The target is a CBM2 domain-containing protein from Streptomyces, possibly a single domain of it: MFHDKTQGSGPVNVRTWYEKSSGGTISAKLGFNYAGTTTWGSTFSQASGTTKSASWDRNWPSDCYSTIGMLSVTGQGTFQTPSGTC

The starting nanobody, numbered sequentially along its chain, is: DVQLVESGGGLVQPGGSLRLSCAASGRTSSLYVMGWFRQAPGKEREFIGAIHWSLGAAYYAVSEKGRFTISRDNSKNTLYLQMNSLRPEDTAVYYCAADKVRRVPFFSDEYDYWGQGTLVTVSS

Predicted starting complex, target first:
């Protein structure tokens, strides 16, 4: 599971992705949490040997609130990364 | 070529705390990740959390964050699970797992190395 947050002169770009190299196929969605609010992408099916990713642009003011990458798996629960920082 | 041994399981009252240990031995220099799973009777193994071995960065199942803390001691090649505010629903066999692939997986079928498990019973 991977997550990053990057900011240039434009919007903040938030990415979350999962590399699945082995194991059975899952039904899942990727997301992130910012300041207690969780945002989800669309549900997908992911087989082993594939990478699924999602990204978002946000017009946040210059703050340093961390973001947490998230994966929700149908029937298995939700998982999170360590927080990303400025 | 990696051996994992869990310890610290036992009987504890609801609301209690328990710390599990997992000692790693053998060819441990290539380990990328170590983590904790649990399996209640009649259920699949459930991910609790994992730690990036060299960086110490921890990944959690959301349901367990706040009550359970994963840590490591690199000098002892030992992984820890601190469990607080235990509930009867936490009764399970707790397994230590490890992998050499450069990623942090969340699923039991993605981990190559396993310990024997240590039983935790939370009962009144």
């Amino acid at each position: 599971m991977f997550h990053d947050k990057t900011q240039g002169s434009g919007p903040v770009n938030v990415r979350t992705w999962y590399e699945k190299s082995s194991g059975g196929t899952i039904s899942a969605k990727l997301g992130f949490n910012y300041a207690g609010t969780t945002t989800w992408g669309s549900t997908f099916s992911q087989a082993s040997g594939t990478t699924k990713s999602a990204s978002w642009d946000r017009n946040w003011p210059s703050d340093c609130y961390s973001t947490i990458g998230m994966l929700s798996v149908t029937g298995q629960g939700t998982f999170q990364t360590p927080s990303g920082t400025c | 070529d990696v051996q994992l041994v869990e310890s610290g399981g036992g009987l504890v009252q609801p609301g209690g705390s328990l710390r599990l240990s997992c000692a790693a031995s053998g060819r441990t220099s290539s380990l990328y990740v170590m983590g904790w799973f649990r399996q209640a009777p009649g259920k699949e193994r459930e991910f609790i959390g994992a730690i990036h071995w060299s960086l110490g960065a921890a990944y959690y199942a959301v349901s367990e964050k706040g009550r359970f803390t994963i840590s490591r001691d690199n000098s002892k090649n030992t992984l820890y699970l601190q469990m607080n505010s235990l509930r009867p629903e936490d009764t399970a066999v707790y397994y230590c797992a490890a992998d050499k692939v450069r990623r942090v997986p969340f699923f039991s079928d993605e981990y190559d190395y396993w310990g024997q498990g240590t039983l935790v019973t939370v009962s009144s």

Every structure and effect on binding below is computed rather than measured, and is at best a reasonable guess.

Round 1 makes the mutation L31->I in the binder's CDR1, and the predicted interface is more stable than that of the starting design. Isoleucine keeps the size and greasiness of leucine but branches closer to the backbone. Neither residue has a steady contact with the target, so the contacts do not explain the gain. This variant becomes the parent, the best design so far, on which the next mutation is made.

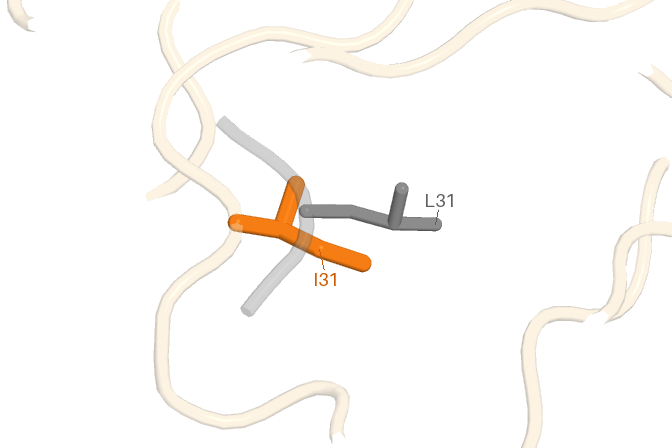
Close-up of L31->I, with the old side chain gray and the new one orange; target residues, blue in close-ups, are too distant to appear here. Only one of the repeated predictions is pictured each time, with dashes for its possible hydrogen bonds; some don't hold up in repeat predictions, and the text doesn't count them.

Round 2 tests V104->P in CDR3, and computed binding comes out far weaker than for the parent. V104 forms a backbone-to-backbone hydrogen bond with the target's M1, whereas the proline variant cannot be placed reliably on the target. Proline's ring restricts the backbone, which may keep this part of the loop from settling against the start of the target chain. Valine stays.

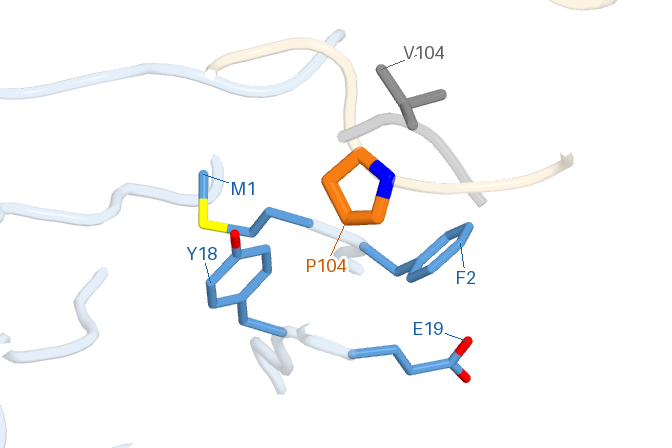
V104->P, shown with target residues M1, F2, Y18 and E19.

Carrying R103->Y, the CDR3 mutation of round 3, the nanobody is expected to be a much weaker binder than the parent. R103 lies against the target's F2 and hydrogen-bonds to its S21. The variant has no dependable binding mode to inspect, but a rigid ring presumably cannot reproduce arginine's flexible reach and charged, hydrogen-bonding tip. Arginine is retained.

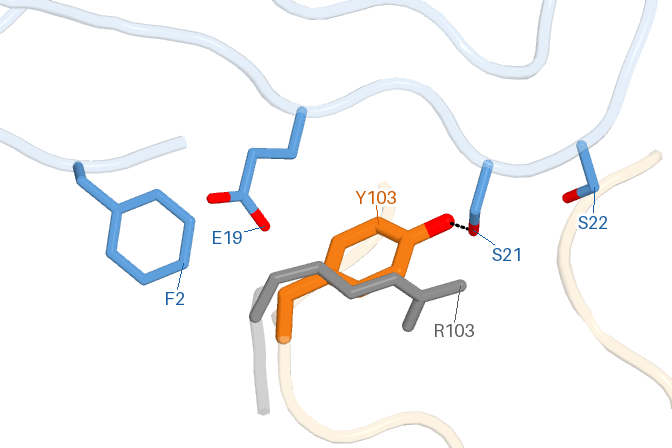
R103->Y beside the target's F2, E19, S21 and S22.

Round 4 turns to CDR2 with Y59->A, after which the modelled interface is far less stable. In the parent, the tyrosine rests against target residues M1, T81 and P82. With alanine, it becomes uncertain how the binder sits at all. Aromatic rings pack well against proline, and a methyl group probably leaves too much of this patch uncovered. The parent is unchanged.

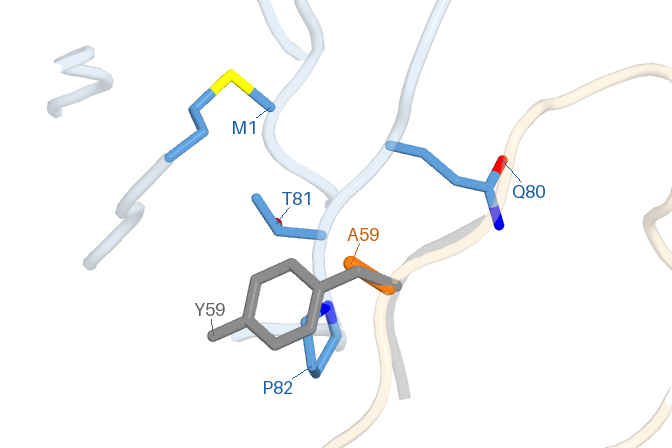
Y59->A, with M1, Q80, T81 and P82 of the target.

With A58->L in round 5, predicted binding comes out about equal to the parent's. Alanine at this CDR2 position only grazes the target's T81 and P82, and the larger leucine does no more. Extra hydrophobic bulk generally pays when it is buried, and here it seems to find nothing further to cover. The mutation is not carried forward.

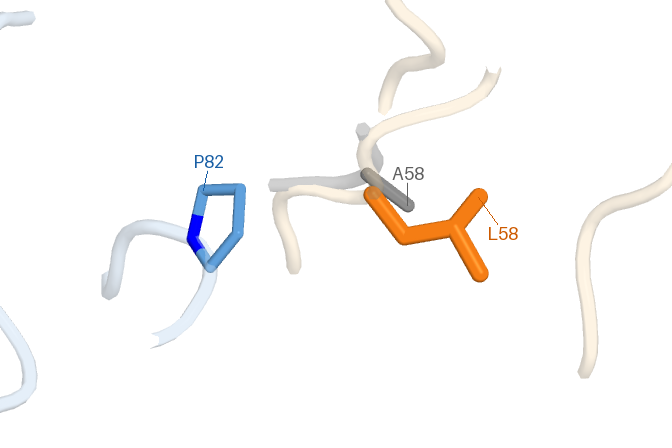
A58->L near target residue P82.

Round 6 introduces P105->N in CDR3, giving what is predicted to be a far weaker binder than the parent. P105 makes only glancing contact with the target's Y18, yet the asparagine variant has no trustworthy placement. Direct contact hardly accounts for so large a loss. More likely, proline holds the loop in a shape that presents its neighbours to the target. P105 stays.

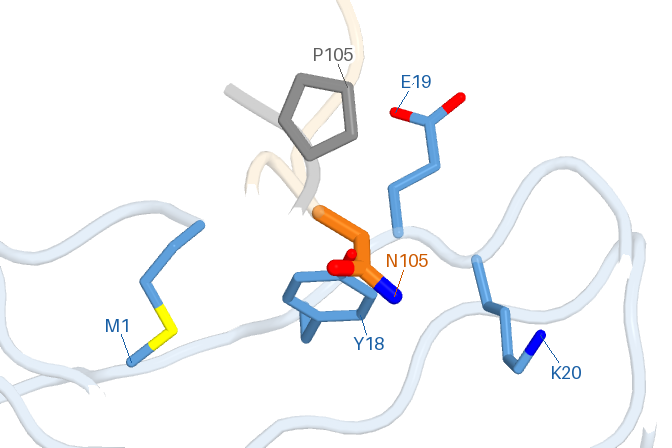
P105->N laid onto the parent's pose, with target residues M1, Y18, E19 and K20.

In round 7 the mutation is E110->D, also in CDR3, and the computed interface is much less stable. E110 leans on the target's Y18 and hydrogen-bonds to it, as well as to the side chain and backbone of the target's S21. The aspartate variant yields no convincing complex. Since aspartate keeps the charge but is a methylene shorter, reach appears to matter here. Glutamate is kept.

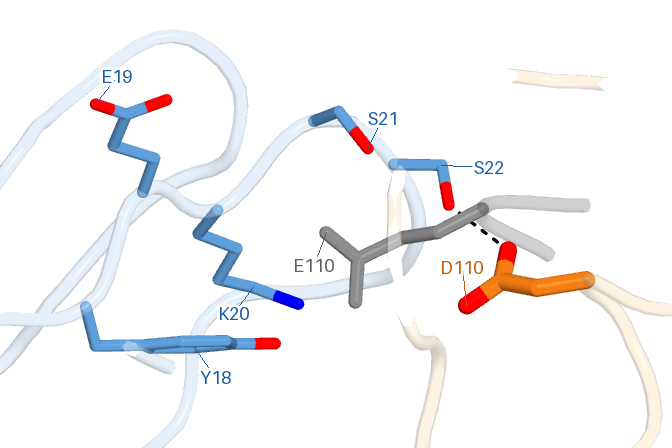
E110->D alongside the target stretch from Y18 to S22.

Round 8 tries Y59->W in CDR2, and modelled binding comes out stronger than for the parent. Tryptophan keeps the tyrosine's packing against the target's T81 and P82, reaches its F2, and hydrogen-bonds to the backbone of its M1, where tyrosine only packed. Nearby, the binder's Y32 and V104 gain contact with target F2, while its R103 shifts its packing from F2 to S21.

The indole offers a broader face and an NH donor, which plausibly let it bridge the two target segments. Together with the alanine result, this suggests that position 59 rewards a large aromatic surface. The W59 variant becomes the parent.

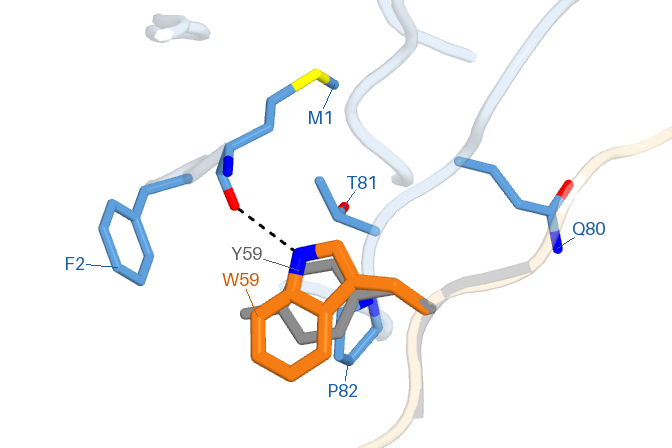
Y59->W among target residues M1, F2, Q80, T81 and P82.

Carrying D109->Y in round 9, the nanobody is predicted to bind far more weakly than the parent. This CDR3 aspartate hydrogen-bonds through its backbone to the target's S22. Tyrosine preserves that bond, adds another to target K20 and lies against S22 and G23, but the binder's F106 loses its backbone hydrogen bond to target Y18. Replacing a small acid with a bulky neutral ring may shift the loop, so that local gains come at a greater cost elsewhere. Aspartate remains.

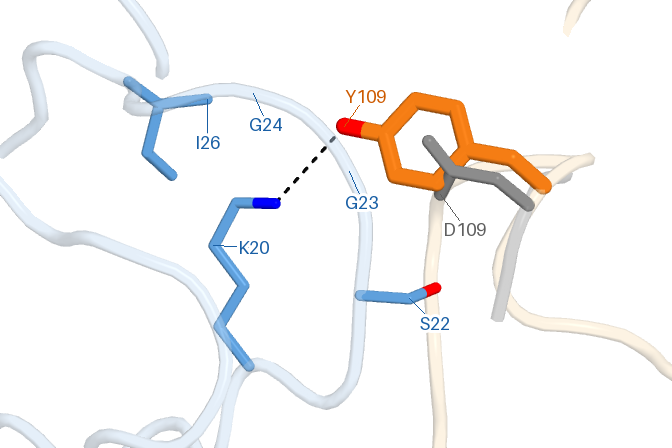
D109->Y, with the target's K20, S22, G23, G24 and I26.

Round 10 makes Y32->W in CDR1, and the predicted interface is less stable. Y32 touches the target's F2, whereas W32 has no lasting contact with the target. The larger ring perhaps cannot fit in the orientation that lets tyrosine meet F2. Whether enlarging an aromatic residue helps depends on the space around it. The parent keeps Y32.

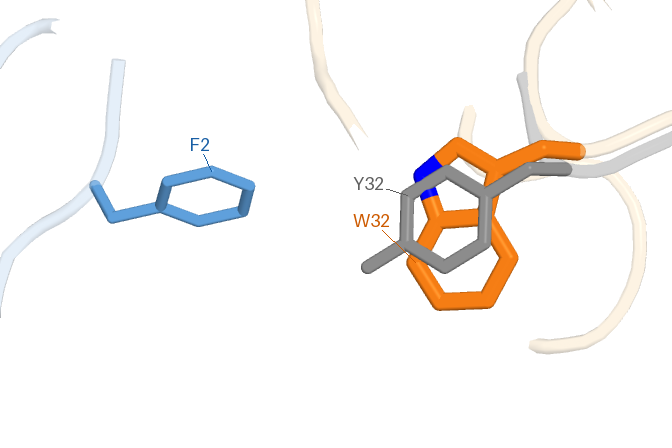
Y32->W and target residue F2.

With F107->Y in round 11, computed binding comes out far below the parent's. F107, in CDR3, sits on a largely hydrophobic patch formed by the target's Y18, I26 and V73. Tyrosine gives up that patch to touch and hydrogen-bond with target Q76. The binder's F106 and E110 lose their hydrogen bonds to Y18, and its D109 loses the backbone bond to target S22, which E110 now engages. The added hydroxyl probably draws the ring toward a polar partner and pulls the loop with it. Phenylalanine stays.

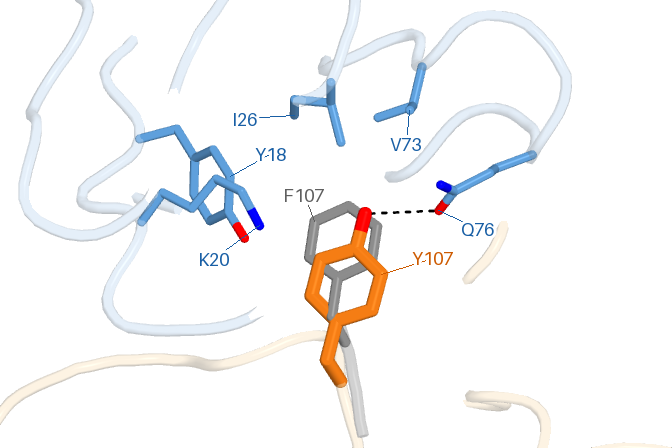
F107->Y, shown with Y18, K20, I26, V73 and Q76 of the target.

Round 12 brings D109->G, and the result is expected to be a much weaker binder than the parent. The backbone hydrogen bond to target S22 dwindles to a faint contact, although the binder's E110 picks up a bond to the S22 backbone. Further off, binder F106 loses its bond to target Y18, binder F107 leaves target I26, and binder Y32 leaves target F2. Such scattered losses suggest that removing the acidic side chain and freeing the backbone unsettles CDR3. The mutation is dropped.

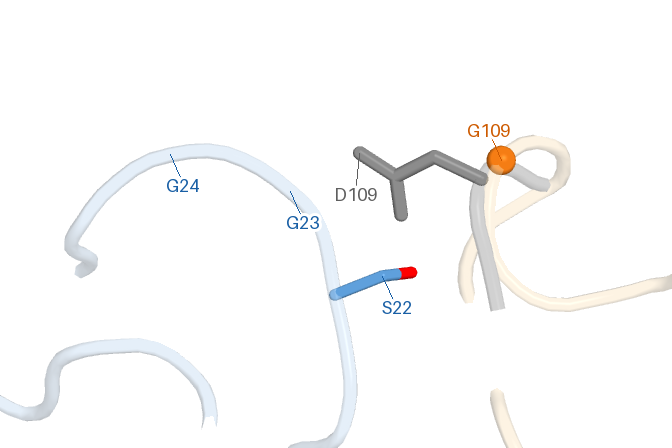
D109->G next to target residues S22, G23 and G24.

Round 13 tests F106->I in CDR3, after which the modelled interface is more stable. Phenylalanine contacts the target's M1, Y18, L71 and F79. Isoleucine lets go of M1 but keeps the rest, including the backbone hydrogen bond to Y18, and the binder's W59 now packs against M1. A compact branched side chain may fill this hydrophobic site well enough while leaving the tryptophan more room. The I106 variant is the new parent.

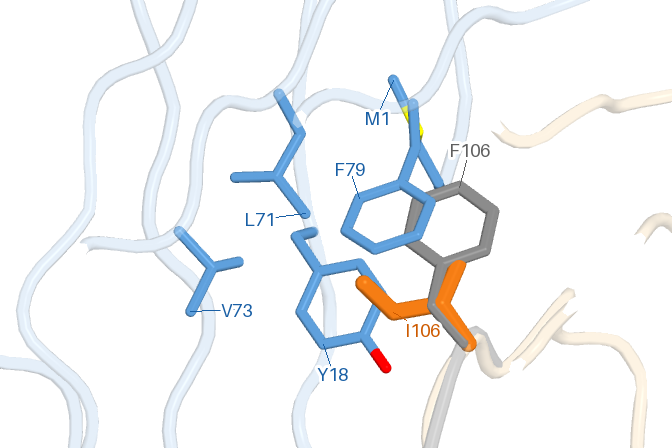
F106->I among the target's M1, Y18, L71, V73 and F79.

Round 14 repeats E110->D on this parent, and predicted binding again comes out far weaker. Glutamate hydrogen-bonds to the target's Y18 and S21, whereas aspartate merely touches S21 and bonds to the side chain and backbone of S22. The binder's F107 gains contact with target Q76, but its I106 loses the backbone bond to Y18. This supports the earlier inference that the shorter acid cannot reach the same partners. E110 stays.

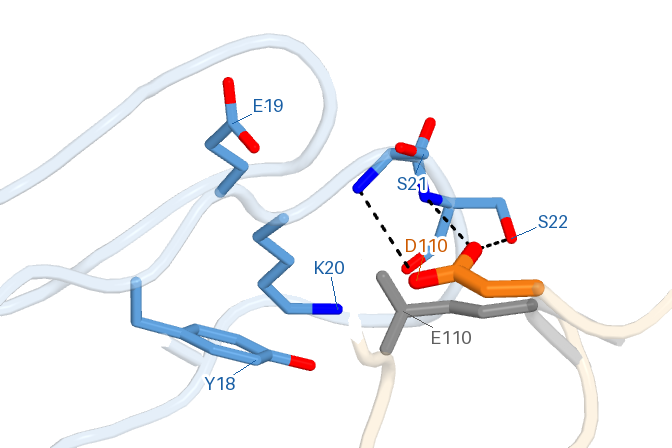
E110->D, with target residues Y18, E19, K20, S21 and S22.

Carrying V104->P, revisited in round 15, the nanobody is computed to be a far weaker binder than the parent. Proline keeps valine's backbone hydrogen bond to target M1 and its contact with F2, so a broken backbone bond is not the explanation. It even adds packing against M1, and binder D109 gains a hydrogen bond to target S22. However, binder W59 no longer packs against M1 or F2, and binder Y32 also loses F2. The rigid ring seems to hold the target's N-terminus in a way that suits these aromatic residues poorly. Valine is retained.

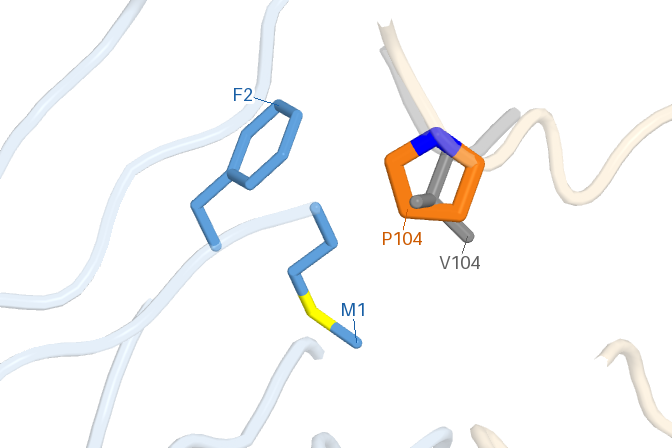
V104->P beside M1 and F2 of the target.

In round 16, the interface after D109->E is predicted to be about as stable as before. Glutamate maintains the backbone hydrogen bond to the target's S22 and adds contact with its G23. Set beside tyrosine and glycine, this suggests that position 109 prefers an acid but, unlike position 110, accepts either length. With no clear gain, the parent keeps D109.

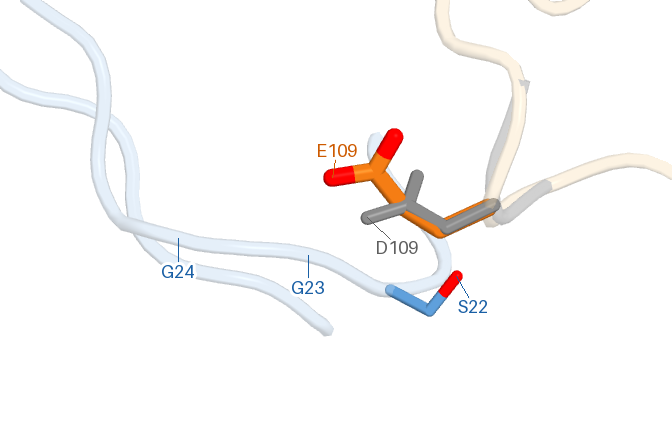
D109->E near the target's S22, G23 and G24.

With F107->M in round 17, modelled binding comes out roughly level with the parent's. Methionine still covers the target's I26 and V73, and exchanges Y18 for Q76. The binder's E44 gains a hydrogen bond to Q76, and its I106 and D109 gain contact with target M1 and G23, respectively. In return, binder Y32 loses target F2, D109 loses its bond to target S22, and binder E110 loses its bond to the backbone of target S21. A flexible nonpolar side chain apparently can stand in for the ring, with gains and losses balancing. The parent stands.

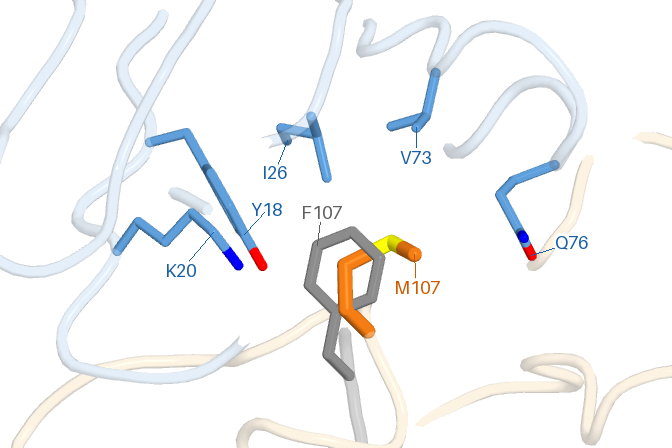
F107->M, with target residues Y18, K20, I26, V73 and Q76.

The best design of the series is the round 13 variant, which carries L31->I, Y59->W and F106->I. Its predicted binding is far better than that of the starting design, with moderate confidence in the modelled interface.

Its sequence is: DVQLVESGGGLVQPGGSLRLSCAASGRTSSIYVMGWFRQAPGKEREFIGAIHWSLGAAWYAVSEKGRFTISRDNSKNTLYLQMNSLRPEDTAVYYCAADKVRRVPIFSDEYDYWGQGTLVTVSS

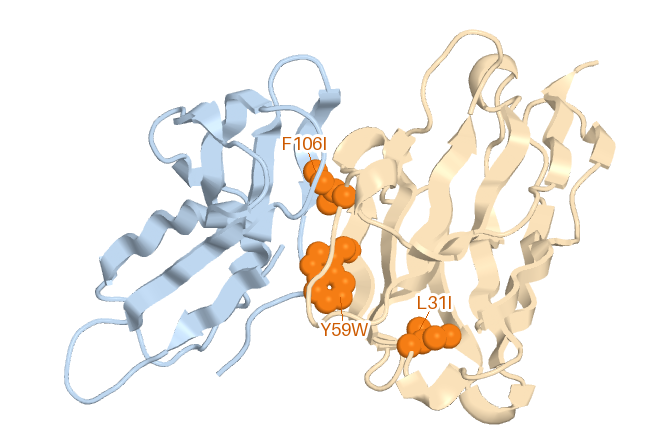
The whole final complex, with the target pale blue, the binder pale orange and the side chains that differ from the start as orange spheres.

The predictions favor a binder that grips this target with CDR2, CDR3 and part of its framework. Binder Y60 and V62 pair backbone to backbone with the target strand at Q80 and T78, while binder F47, A61 and V62 cover target F79, although no round tests these positions. Position 59 does best with a large aromatic residue, tryptophan, spanning the target's M1, F2, T81 and P82. In CDR1, tyrosine is preferred to tryptophan at 32, and isoleucine to leucine at 31 for reasons the contacts leave open.

In CDR3, the predictions favor arginine at 103, valine at 104 and proline at 105, followed by nonpolar side chains for the target's hydrophobic face: isoleucine at 106 and phenylalanine or methionine at 107. Position 109 takes either acid, whereas 110 appears to need the length of glutamate to engage the target's Y18 and S21. They disfavor trimming 59 to alanine, tyrosine at 103 or 107, proline at 104, asparagine at 105, and tyrosine or glycine at 109. They also favor preserving the hydrogen bond from the backbone of binder position 106 to the target's Y18, since every variant seen to lose it is predicted to bind far more weakly.